Client: The target is the UPF0346 protein Q75_08070 from Bacillus coahuilensis: MRKSFYHFLMRYRGGRPGDDISEFAEAAFLDHGFPKATEDYHEICHYLELNGDYLSSMTTFDKVYEEYLIWEK

My starting nanobody, numbered sequentially rather than by an antibody scheme, is: EVQLQASGGGLVQPGGSLRLSCAASGITFSSYSMSWYRQAPGKQREVVATITYKGRPLYQDSVEGRFTISRDMAKNTVYLQMNSLKPEDTAVYFCNARLRGSKGESYWGQGTQVTVSS

How does it sit?

Consultant: Its framework rests against target E26 and L30, CDR2 gathers around target D53 and Y54, and CDR3 reaches target G18, E23 and S56. All structures and binding changes here come from computer prediction, not experiment. Each mutant is built on and compared with the best design so far, the reference.

Client: Take S to Q at position 33, L to M at position 58 and K to S at position 103.

Consultant: S33 in CDR1 hydrogen-bonds to target D53's backbone, L58 in CDR2 touches target L30, and K103 in CDR3 has no lasting partner. The mutant is predicted to strengthen binding and becomes the reference. Q33 lies against target Y54 and bonds to its backbone, M58 spans target L30, D31 and Y54, and S103 meets target T59. Longer reach at 33 and 58 may help, though credit cannot be divided.

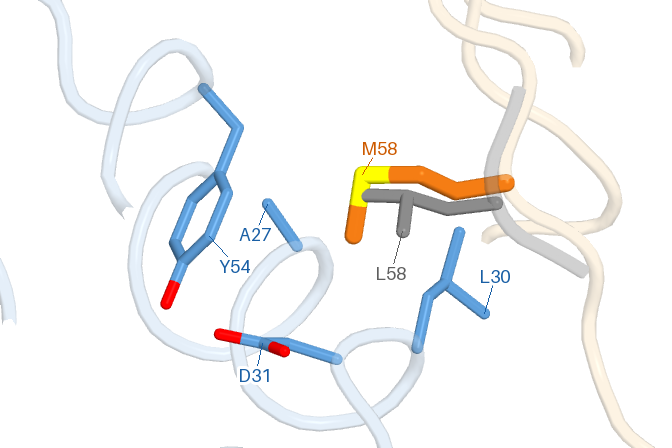
L to M at position 58 near target L30, D31 and Y54, with the old side chain gray, the new orange and the target blue. In every panel, a dashed line is a polar contact in that particular model; the text goes by what most predictions agree on, which may be fewer bonds.

Client: What about M to L at position 58, S to E at position 102 and S to D at position 106?

Consultant: Besides M58's contacts, S102 makes a backbone hydrogen bond with target S56, and S106 bonds to target E23. These substitutions are predicted to destabilize the complex greatly, leaving no reliable pose. The starting design accommodates leucine, so I suspect the added acids, especially beside E23.

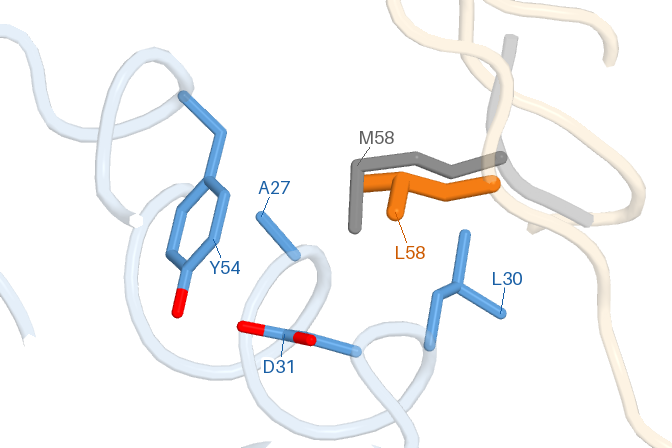
M to L at position 58 near target L30, D31 and Y54.

Client: And R to S at position 98 with G to L at position 101?

Consultant: R98 forms a salt bridge with target E23, bonds to target G18's backbone and touches target D20 and S56. G101 pairs backbone to backbone with that serine. I expect this to reduce affinity sharply. No dependable placement emerges, plausibly because serine lacks arginine's charge and reach, though leucine may contribute.

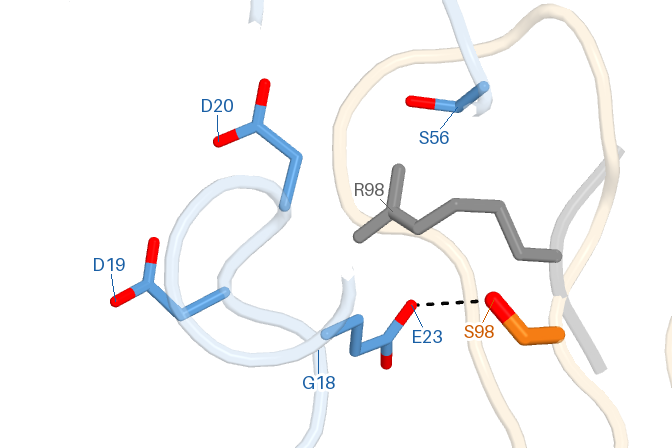
R to S at position 98 near target G18, D20, E23 and S56.

Client: Suppose we make T to E at position 50 and S to R at position 103.

Consultant: T50 grazes target L30, and S103 rests on target T59. The pair is computed to be highly unfavorable, and its docking is uncertain. Glutamate may pay for shedding water beside a hydrophobic leucine, or arginine may crowd T59.

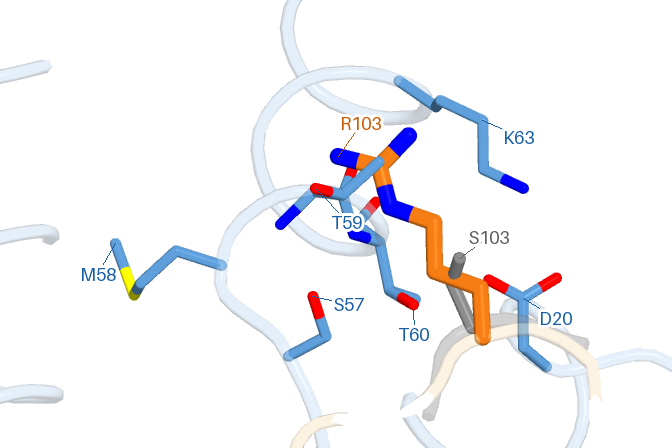
S to R at position 103, overlaid on the reference pose near target T59.

Client: How about Q to D at position 33 and S to K at position 103?

Consultant: Q33 holds target Y54, while S103 touches target T59. Binding is predicted to weaken severely, with no trustworthy arrangement. Lysine merely restores the starting residue, so the shorter, negative aspartate near target D53 seems the likelier cause.

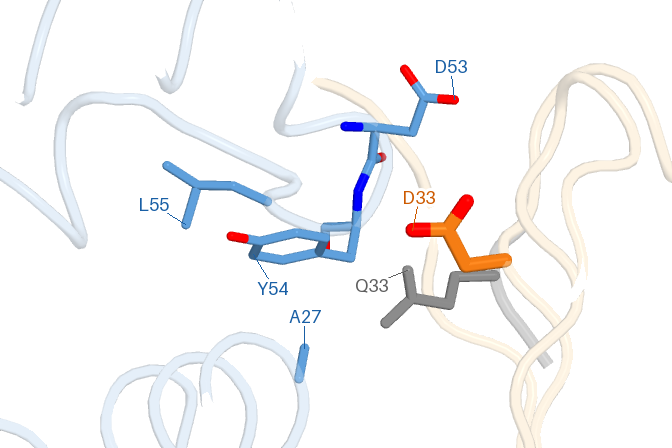
Q to D at position 33 near target D53 and Y54.

Client: What if S to K at position 103 accompanies N to R at position 96?

Consultant: N96 in CDR3 hydrogen-bonds to target E23, and S103 still meets target T59. This is expected to reduce affinity greatly, and the pose is unresolved. Arginine could complement E23's charge but may be too long here, and lysine's share is unknown.

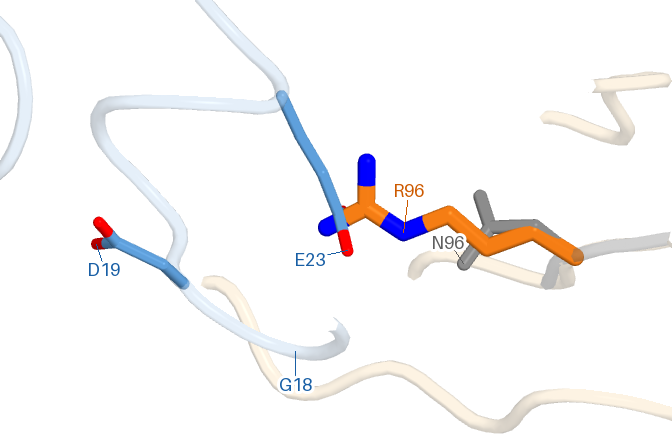
N to R at position 96, overlaid on the reference pose near target E23.

Client: Consider G to A at position 101 and S to G at position 103.

Consultant: These residues meet target S56 and T59, respectively. The changes are predicted to destabilize the complex markedly, with no credible pose. Glycine permits backbone angles that other residues resist, so moving it may reshape CDR3.

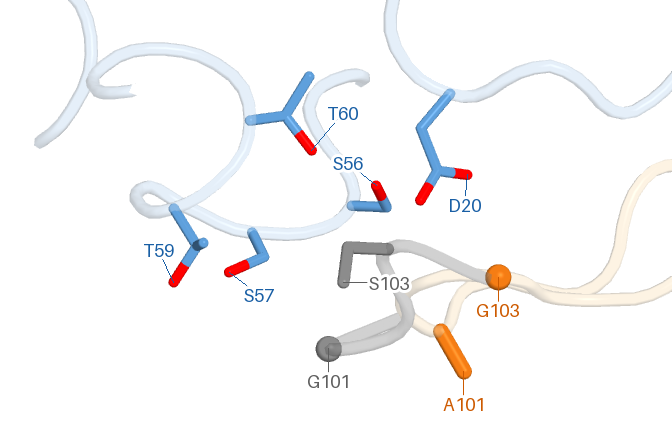
G to A at position 101 and S to G at position 103 near target S56 and T59.

Client: And N to D at position 96 with G to K at position 104?

Consultant: N96 bonds to target E23, and G104 skims target G18 and D20. The result is computed to be very unfavorable, without a convincing binding mode. Aspartate may repel E23, while lysine could strain the loop.

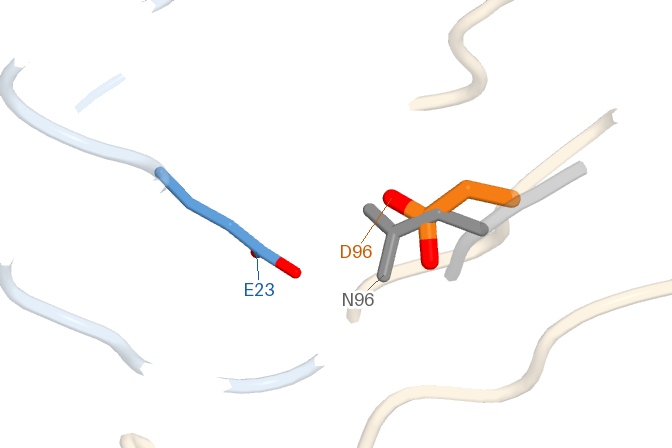
N to D at position 96 near target E23.

Client: What happens with T to R at position 52 and N to Y at position 96?

Consultant: T52 bonds to target D53 and nestles against it and target Y54, while N96 engages target E23. They are predicted to weaken binding drastically. No firm pose remains, perhaps because both sites suit compact polar side chains.

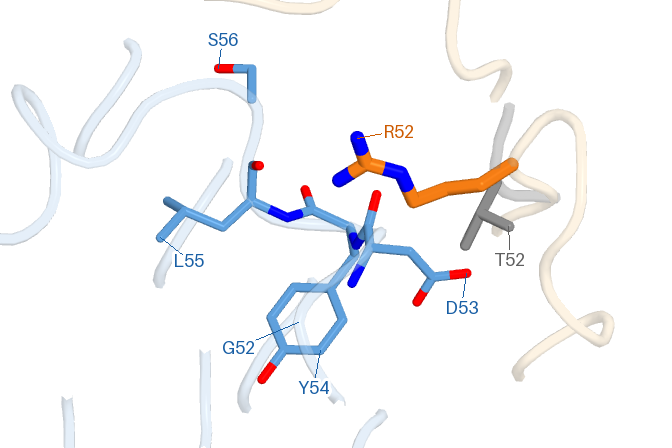
T to R at position 52, overlaid on the reference pose near target D53 and Y54.

Client: Now Q to S at position 33 and L to M at position 99?

Consultant: Q33 engages target Y54, whereas L99 only brushes target S56. This mutant is expected to enhance affinity greatly and becomes the reference. S33 and M99 merely graze target D53 and S56, so their own contacts don't explain it. Elsewhere, binder K54 meets target D53, E105 forms a salt bridge with target R16, and W108 bonds to target E23, suggesting an indirect adjustment.

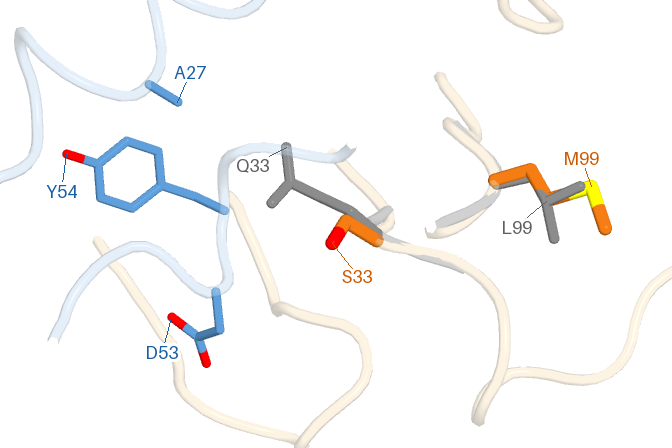
Q to S at position 33 and L to M at position 99, with target D53 and Y54.

Client: Take T to W at position 52, K to Y at position 54 and G to N at position 101.

Consultant: T52 and K54 both contact target D53, and G101 pairs with target S56. The combination is computed to be strongly unfavorable. The nanobody relocates: W52 meets target E66, E67, I70 and W71, its Y54 meets target K63 and E67, and N101 grazes target E66. The rings probably fit the original site poorly.

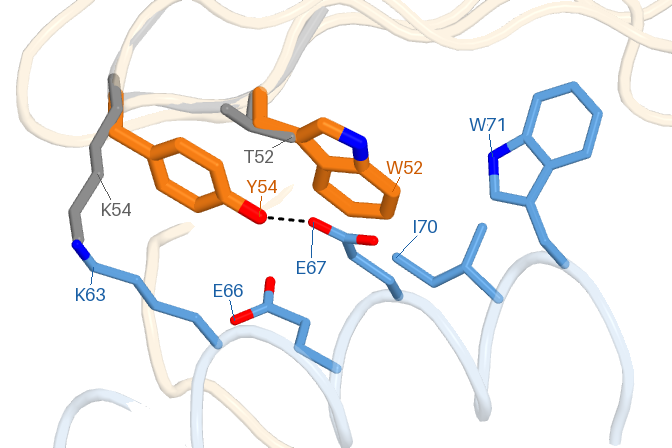
T to W at position 52 and K to Y at position 54 near target K63, E67 and W71, with the reference laid onto the mutant's pose.

Client: What about E to Q at position 105 and S to N at position 106?

Consultant: E105 pairs with target R16 and touches target G18, while S106 bonds to G18's backbone and target E23. These are predicted to destabilize the complex substantially, leaving its geometry uncertain. Glutamine cannot make a salt bridge, and asparagine may overfill serine's place.

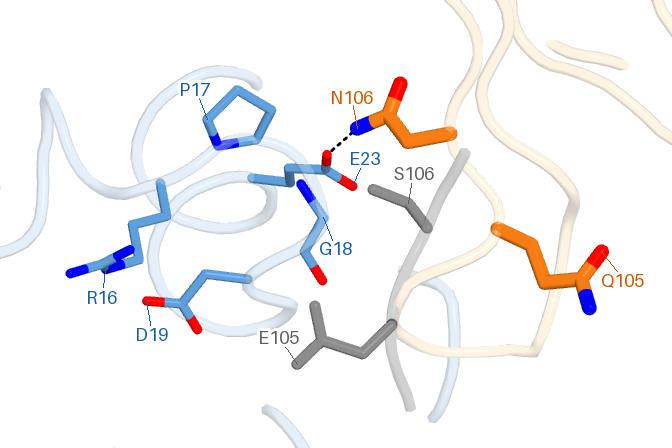
E to Q at position 105 and S to N at position 106 near target R16, G18 and E23.

Client: And Y to M at position 59 with G to V at position 104?

Consultant: Y59 lightly touches target L30 and H32, as G104 does target G18 and D20. I expect them to reduce affinity considerably. M59 keeps those light contacts, but V104 has no stable partner. Binder R45, K54 and N96 lose interactions with target P17, D53 and E23, respectively, possibly because branched valine distorts CDR3.

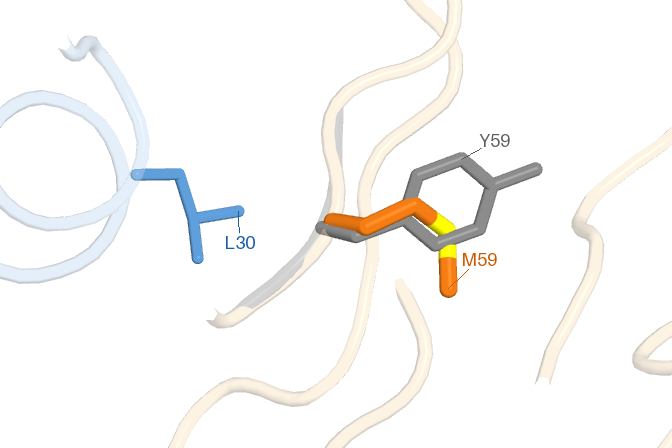
Y to M at position 59 near target L30.

Client: How about S to Q at position 33 with T to L at position 50?

Consultant: S33 and T50 only skim target D53 and L30, respectively. This pair is predicted to stabilize the complex, giving a new reference. Q33 regains its hold on target Y54, and L50 settles against target A27 and L30, although binder S106 and W108 lose bonds to target G18 and E23, respectively. Leucine plausibly suits that hydrophobic patch. Glutamine's own value is unclear, since removing it also accompanies a predicted gain.

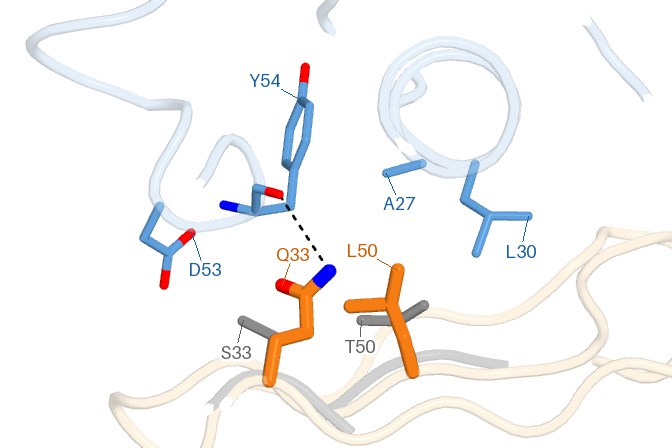
T to L at position 50 and S to Q at position 33 near target A27, L30 and Y54.

Client: Consider T to V at position 52 and G to L at position 101.

Consultant: T52 bonds to target D53, and G101 to target S56. Binding is predicted to weaken greatly. V52 still touches target D53 and Y54 but lacks the bonding hydroxyl, while L101 keeps the backbone bond. Q33's hydrogen bond disappears, and binder Y53 and K54 leave target D53. The missing hydroxyl may loosen this region, though leucine could share responsibility.

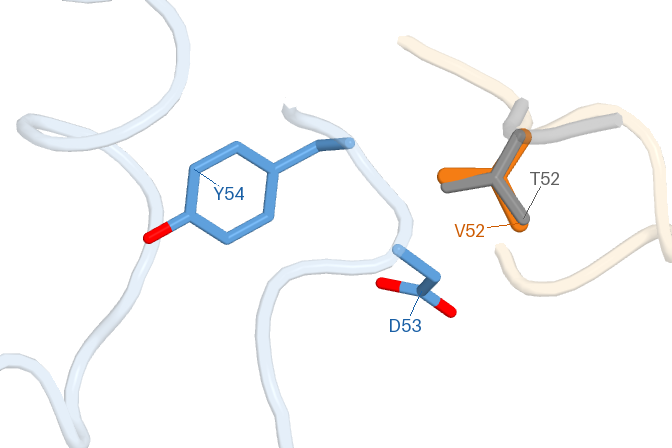
T to V at position 52 near target D53 and Y54.

Client: What of L to Y at position 50, R to F at position 56 and R to D at position 100?

Consultant: L50 covers target A27 and L30, R56 forms a salt bridge with target D53 and bonds to target N51's backbone, and R100 brushes target S56. The set is computed to be deeply unfavorable, with no reliable docking. Tyrosine may be oversized, and losing both arginines probably suits this acidic surface poorly.

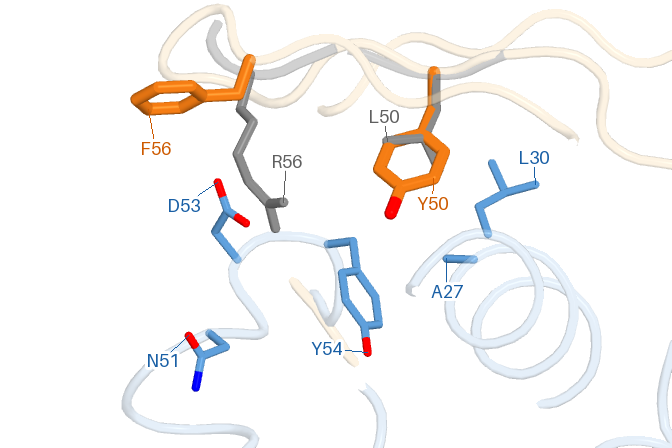
L to Y at position 50 and R to F at position 56, overlaid on the reference pose near target L30 and D53.

Client: And R to S at position 56, G to Y at position 101 and S to G at position 106?

Consultant: These residues engage target N51 and D53, S56, and E23, respectively. The mutant is expected to reduce affinity steeply. The serine at 56 finds no steady partner, G106 only grazes target G18 and E23, and Y101 retains the backbone bond. R98 gains packing against target E23, but Q33 and T52 lose their hydrogen bonds, suggesting that R56 helps organize its neighbors.

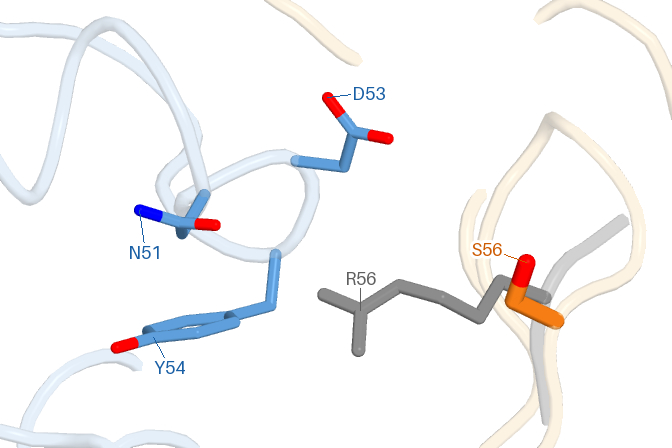
R to S at position 56 near target N51 and D53.

Client: Which design comes out best overall?

Consultant: The one carrying Q33, L50, M58, M99 and S103, which has a confidently modelled interface and is predicted to strengthen binding greatly over the start: EVQLQASGGGLVQPGGSLRLSCAASGITFSSYQMSWYRQAPGKQREVVALITYKGRPMYQDSVEGRFTISRDMAKNTVYLQMNSLKPEDTAVYFCNARMRGSSGESYWGQGTQVTVSS

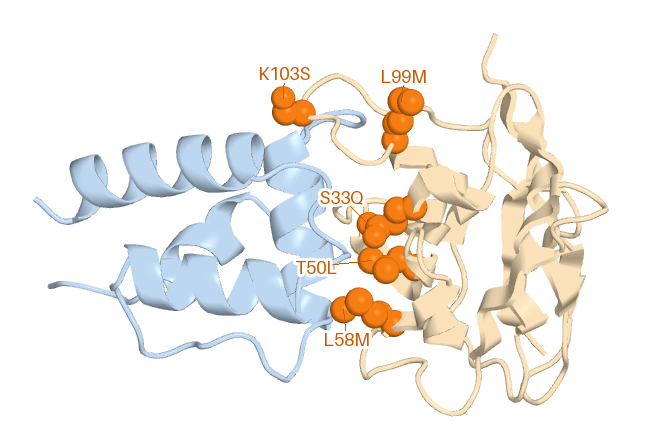
The final complex, with the target pale blue, the binder pale orange and side chains differing from the start as orange spheres.

Client: So what does this target want?

Consultant: The predictions favor aliphatic side chains at binder positions 50 and 58 around target L30, beside framework Y37 and V47 on target E26. They favor T52's hydroxyl and R56's positive charge at target D53, with Q33 reaching target Y54, though serine also works there. In CDR3, they favor R98, N96 and S106 facing target E23, E105 opposite target R16, methionine at 99, a small serine at 103, and glycines at 101 and 104.

They argue against acids near target E23, D53 or L30, bulk at binder positions 52 and 96, and removing the arginines that form salt bridges. Because substitutions come in groups, each single-position preference remains an inference.